Edits to a nanobody against a DUF1858 protein

The starting design was a nanobody (VHH) set against a mostly helical patch of a DUF1858 domain-containing protein from Carnobacteriaceae.

Target: MKEISLNDTVYDTVSKHPEVREVIVGLGFSPLRDDKMLQTAGRMMTLGKAAKQFGISYETIVTTMQNNGFQVKEKHL

Starting design: QVQLQESGGGLVQAGGSLRLSCAASERIGDDFVMGWFRQGPGKEREFAAAILWPFGMTYYADSVKGRFTISRDNDKNTVYLQMNSLKPDDTAVYYCAAGELVPDATIYSPEEYDYWGQGTQVTVSS

Numbering is sequential along each chain, rather than by an antibody scheme. In CDR2, F55 nestled among target F29, P31, L32, M45 and F54, with M57 and Y59 reaching target K49. CDR3 covered target Q39, T40 and M44, while its E100 and D104 formed salt bridges with target K36 and R43. In CDR1, D31 hydrogen-bonded to target T40. All structures and effects here were predicted by computer, and binding was never measured.

1. The first mutant carried P54V in CDR2, where the proline had rested on target A41. The predicted effect was positive, and this became the best design so far. V54 touched target P31 and M37 instead, probably suiting their nonpolar surface with its branched side chain. Binder D31 also traded its hydrogen bond for a salt bridge with target K36, and binder L101 reached target A41.

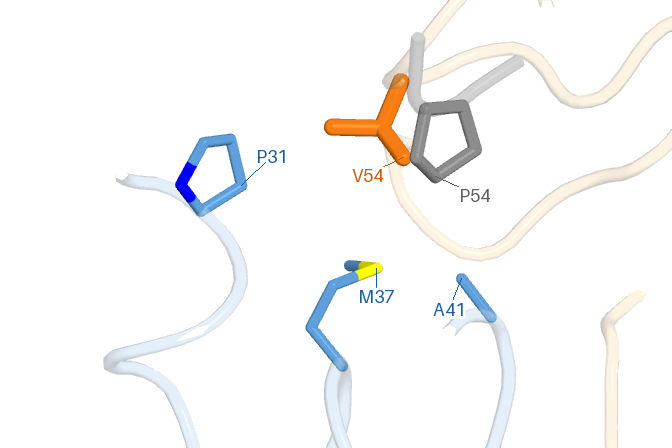
P54V with target P31, M37 and A41, showing the old side chain in gray, the new one in orange and target residues in blue. The close-ups each come from a single predicted structure, whose polar contacts are dashed; the text follows the consensus of the predictions, so the two can differ.

2. L101Y replaced the CDR3 leucine lying on target T40 and A41. It was predicted to weaken binding greatly and was dropped. The mutant could not be placed reliably, perhaps because a rigid ring did not fit where leucine had.

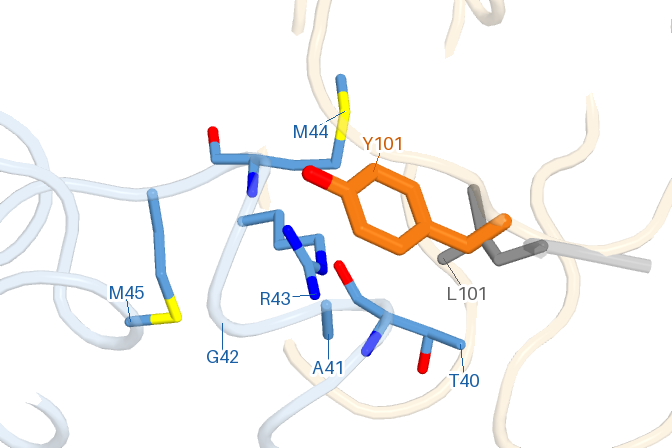
L101Y laid onto the earlier design's pose, with target T40, A41, G42, R43, M44 and M45.

3. Y59D changed a CDR2 tyrosine that leaned on target K49 and hydrogen-bonded to the backbone of target M44. The predicted effect was negative, so tyrosine stayed. D59 formed a salt bridge with K49, but that charge pair was apparently worth less than a broad ring against the surface.

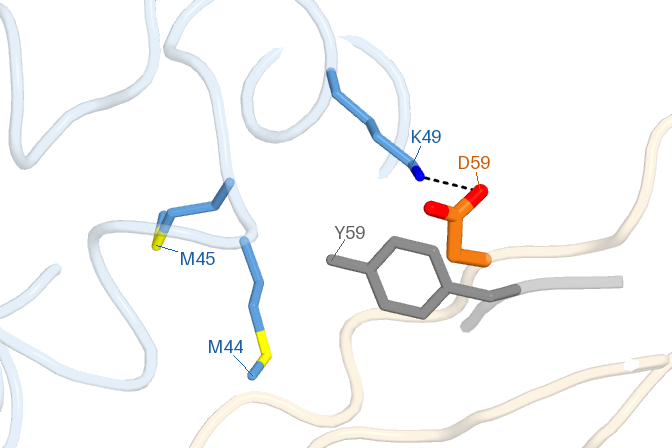
Y59D with target M44, M45 and K49.

4. V102A shortened a CDR3 residue that only grazed target T40. Predicted binding was essentially unchanged, and the edit was not kept. Alanine grazed T40 too, suggesting a peripheral position. The salt bridge from binder D104 to target R43 disappeared without evident net cost.

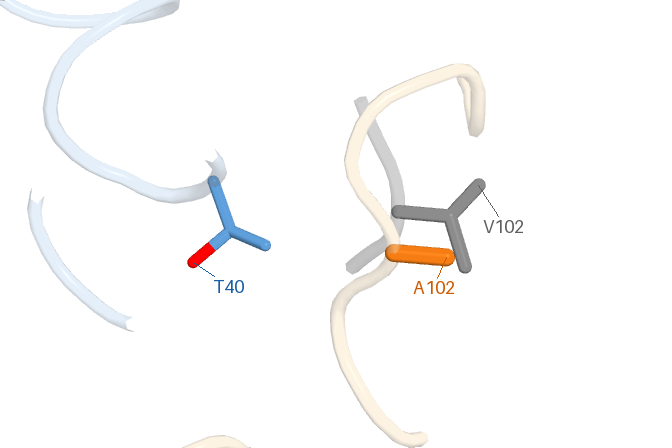
V102A with target T40.

5. D31G and M57H came together. D31 had paired with target K36, and M57 had lain along target K49, A50, Q53 and F54. The predicted effect was strongly negative, and both were discarded. No dependable binding arrangement emerged. Losing the charge, or the flexible nonpolar methionine, could each have been responsible.

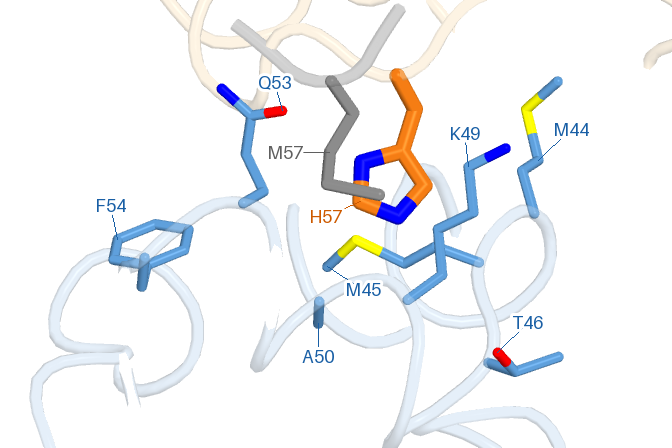
M57H with target M44, M45, T46, K49, A50, Q53 and F54.

6. E100K reversed the charge of a CDR3 residue paired with target K36. The predicted effect was neutral, and glutamate was retained. K100 made no lasting contact with the target, so the salt bridge seemed dispensable, possibly because it was exposed to water.

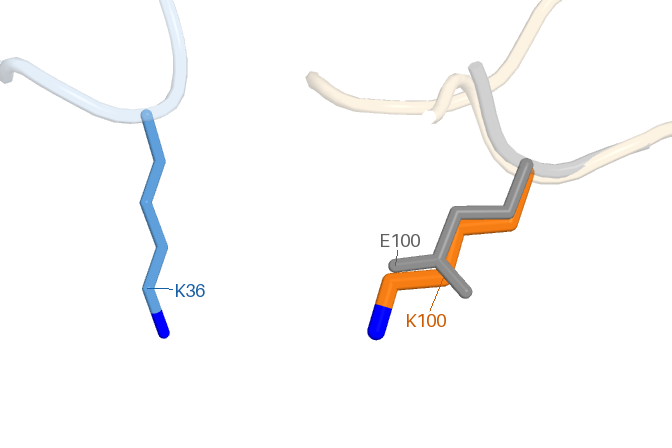
E100K with target K36.

7. Y59W enlarged the ring that touched target K49 and bonded to the target M44 backbone. Predicted binding stayed about level, and the best design so far stood. W59 lost the hydrogen bond but lay against both M44 and K49. Given the aspartate result, aromatic surface probably mattered more here than the hydroxyl.

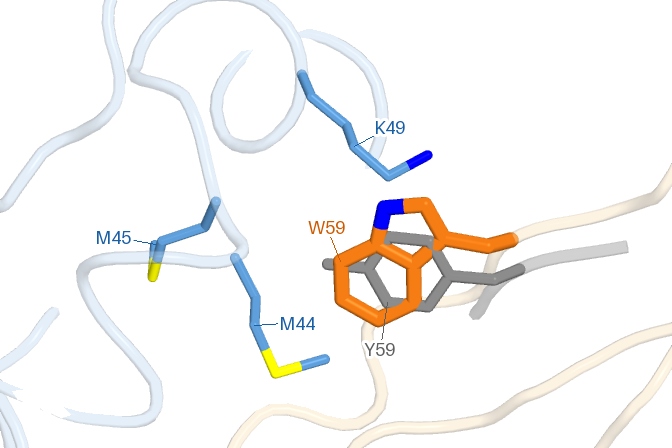
Y59W with target M44, M45 and K49.

8. This mutant combined V33I in CDR1 with V102A and A105L in CDR3. V33 had no regular target contact, V102 skimmed target T40, and A105 skimmed target M44. The set was predicted to strengthen binding and was carried forward. L105 now pressed on M44, I33 just reached it, and binder L52 met target A41 and M44. A102 still skimmed T40. Since V102A alone had been neutral, fuller nonpolar cover of M44 was a plausible explanation, though no single edit could be credited.

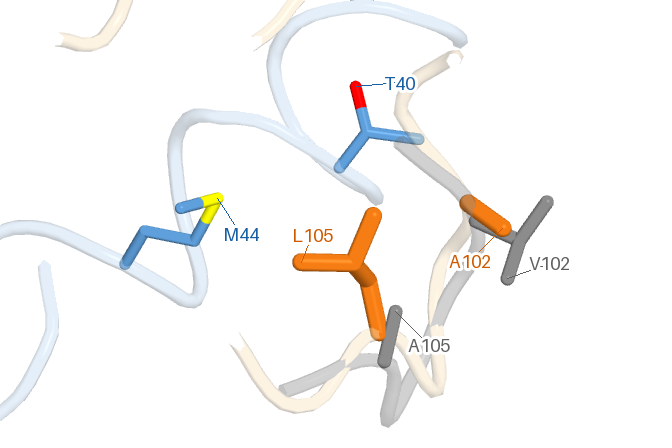
A105L and V102A with target T40 and M44.

9. M57T shortened the CDR2 side chain spanning target K49, A50 and F54. Binding was predicted to weaken, so methionine remained. T57 kept only K49, and the backbone of neighboring binder T58 lost its hydrogen bond to target Q53. Threonine was probably too short and polar to cover A50 and F54.

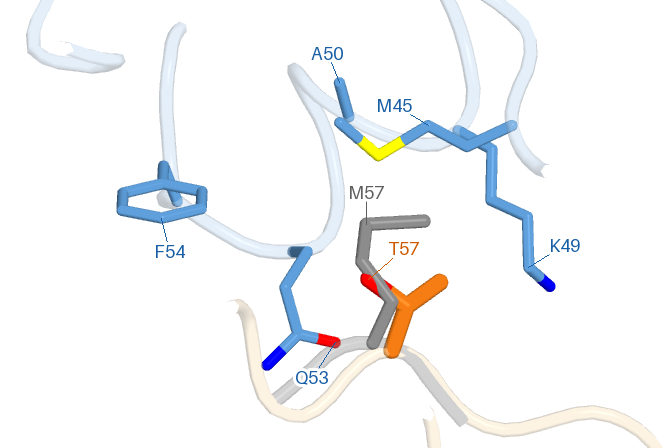
M57T with target M45, K49, A50, Q53 and F54.

10. F55Y and T58R were made together in CDR2. F55 had occupied the hydrophobic cluster of target F29, P31, L32, M45 and F54, and the T58 backbone had bonded to target K49 and Q53. The predicted effect was sharply negative, and neither was kept. The nanobody's placement became uncertain. A buried hydroxyl, or a positive charge near K49, might explain this.

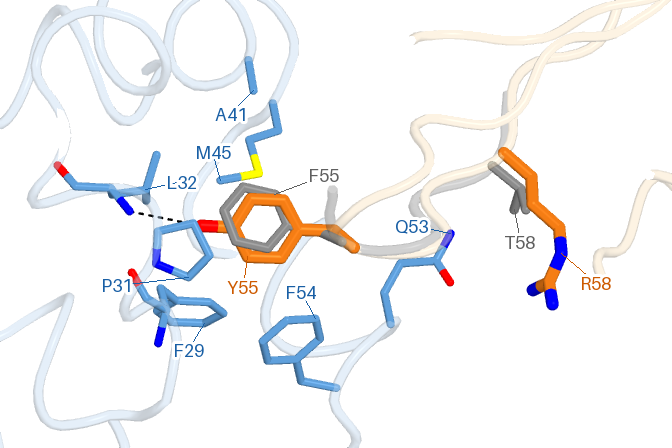
F55Y and T58R with target F29, P31, L32, A41, M45, Q53 and F54.

11. Y59W was paired with I107L in CDR3. Both old residues touched target M44, with Y59 also bonding to its backbone and contacting target K49. The predicted effect was positive, giving a new best design so far. W59 covered M44 and K49, L107 stayed on M44, and binder T58 gained a side-chain hydrogen bond to target Q53 as binder G56 lost its backbone bond there. Y59W had been neutral in an earlier background, so leucine's shape or the combination may have improved the fit around M44.

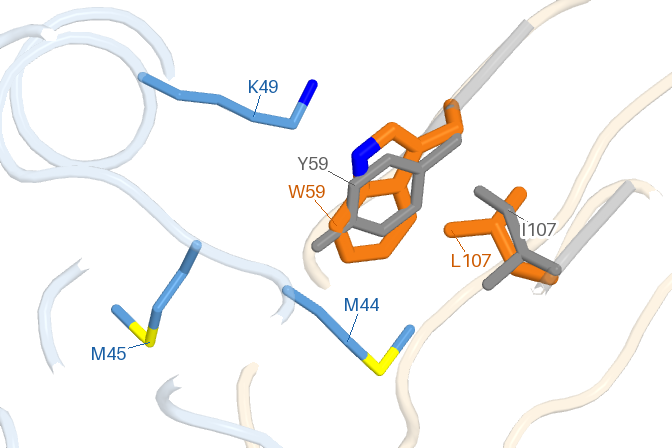
Y59W and I107L with target M44, M45 and K49.

12. The edits were D30L, F55V and P103T. D30 had brushed target M37, F55 had filled the hydrophobic cluster, and P103 had sat on target T40 and R43. They were predicted to weaken binding substantially and were set aside. L30 still only brushed M37, V55 retained just target M45, and T103 just R43. Emptying the cluster was the likeliest cause, although it was not tested alone.

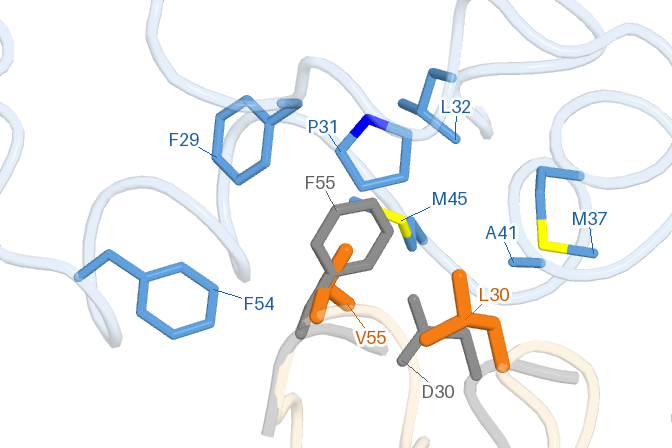
F55V and D30L with target F29, P31, L32, M37, A41, M45 and F54.

13. W59Y and L101V altered the residues lying on target M44 and K49, and on target T40 and A41, respectively. The predicted effect was heavily negative, and the mutant was dropped. Y59 regained its bond to the M44 backbone, while V101 lost A41. Tyrosine and tryptophan had earlier been comparable, which cast suspicion on the shorter valine without proving it responsible.

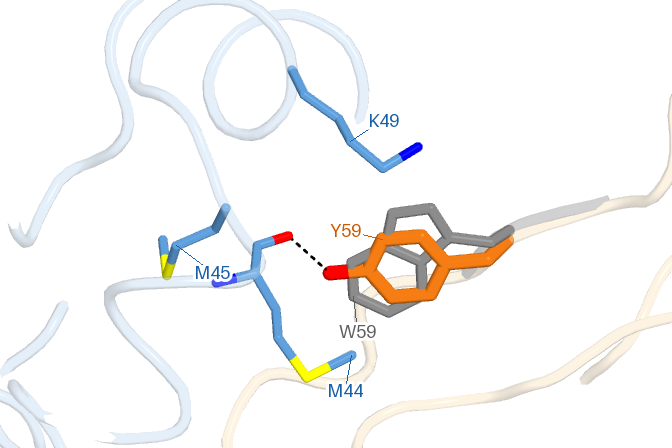
W59Y with target M44, M45 and K49.

14. F32Y in CDR1 accompanied T106D and E112D in CDR3, all at positions without persistent target contact. This mutant was predicted to strengthen binding and became the best design so far. The new residues also stayed clear of the target, though binder L101 gained contact with target M44. The contacts did not readily explain the gain; an indirect effect on loop shape was possible.

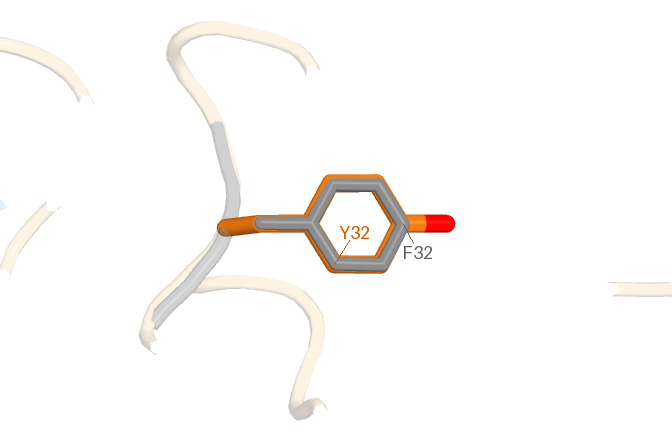
F32Y, with no target residue near enough to draw.

15. G56Y added a ring at a CDR2 glycine lightly touching target Q53 and F54. A large weakening was predicted, so glycine stayed. Y56 merely brushed Q53, and binder M57 lost target F54. Glycine may have allowed a loop conformation that tyrosine could not adopt.

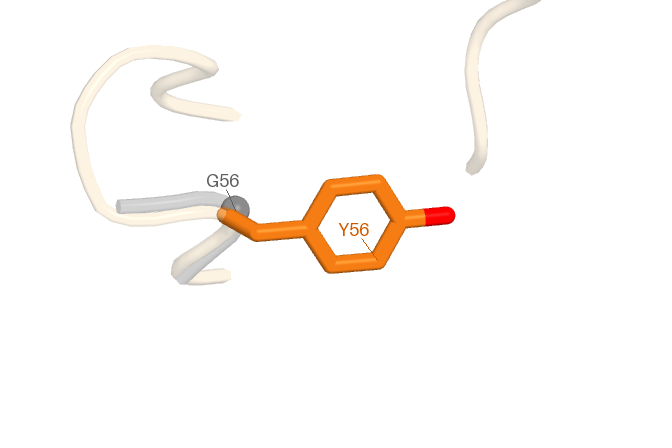
G56Y, with no target residue near enough to draw.

16. T58S, L101F and L105F were combined. T58 had hydrogen-bonded to target K49 and Q53, L101 had covered target T40, A41 and M44, and L105 had lightly touched M44. The predicted effect was strongly negative, and none was kept. No reliable complex was modelled. The result echoed L101Y, suggesting that position 101 disfavored rings, but the other edits may have contributed.

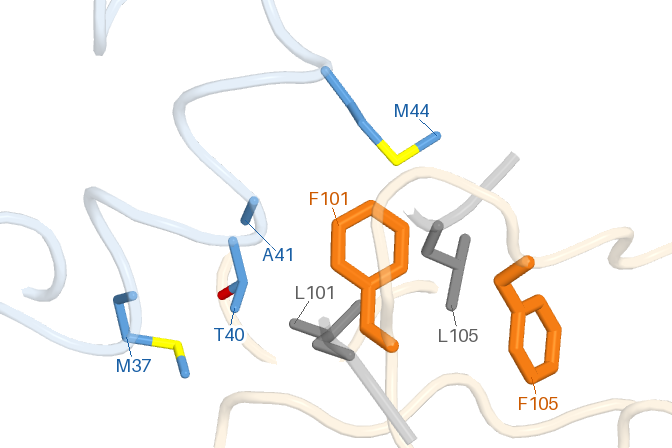
L101F and L105F with target M37, T40, A41 and M44.

The best design overall was mutant 14, carrying F32Y, V33I, P54V, Y59W, V102A, A105L, T106D, I107L and E112D. Its interface was modelled with confidence, and it was predicted to bind far more strongly than the starting design.

Final design: QVQLQESGGGLVQAGGSLRLSCAASERIGDDYIMGWFRQGPGKEREFAAAILWVFGMTWYADSVKGRFTISRDNDKNTVYLQMNSLKPDDTAVYYCAAGELAPDLDLYSPEDYDYWGQGTQVTVSS

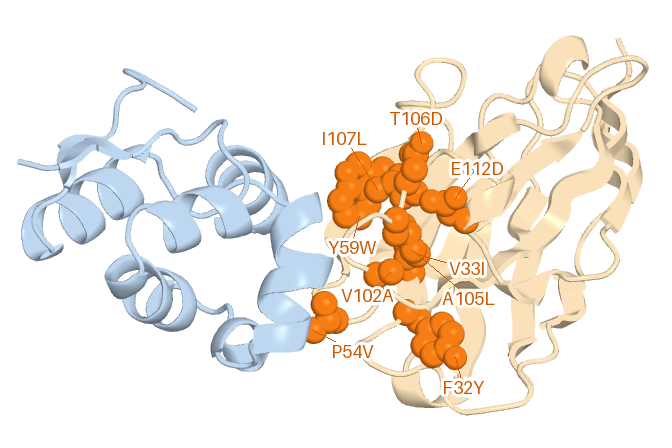
The final complex, with the target pale blue, the binder pale orange and side chains differing from the start as orange spheres.

For this target, the predictions favored closely fitted nonpolar side chains. In binder CDR2, that meant valine at 54 against target P31 and M37, phenylalanine at 55 in the hydrophobic cluster, methionine at 57 reaching target A50 and F54, and an aromatic at 59 over target M44 and K49. Glycine was preferred at 56, and T58 supplied hydrogen bonds to target K49 and Q53. In CDR3, they favored leucine at 101 on target T40 and A41, and designs with leucines at 105 and 107 near target M44.

Salt bridges appeared less important: binder D31 kept its pairing with target K36, but those from E100 and D104 seemed expendable. The predictions argued against rings at binder positions 56 and 101, threonine at 57 and aspartate at 59. They also disfavored replacing F55 or shortening L101, though that evidence came only from combined edits.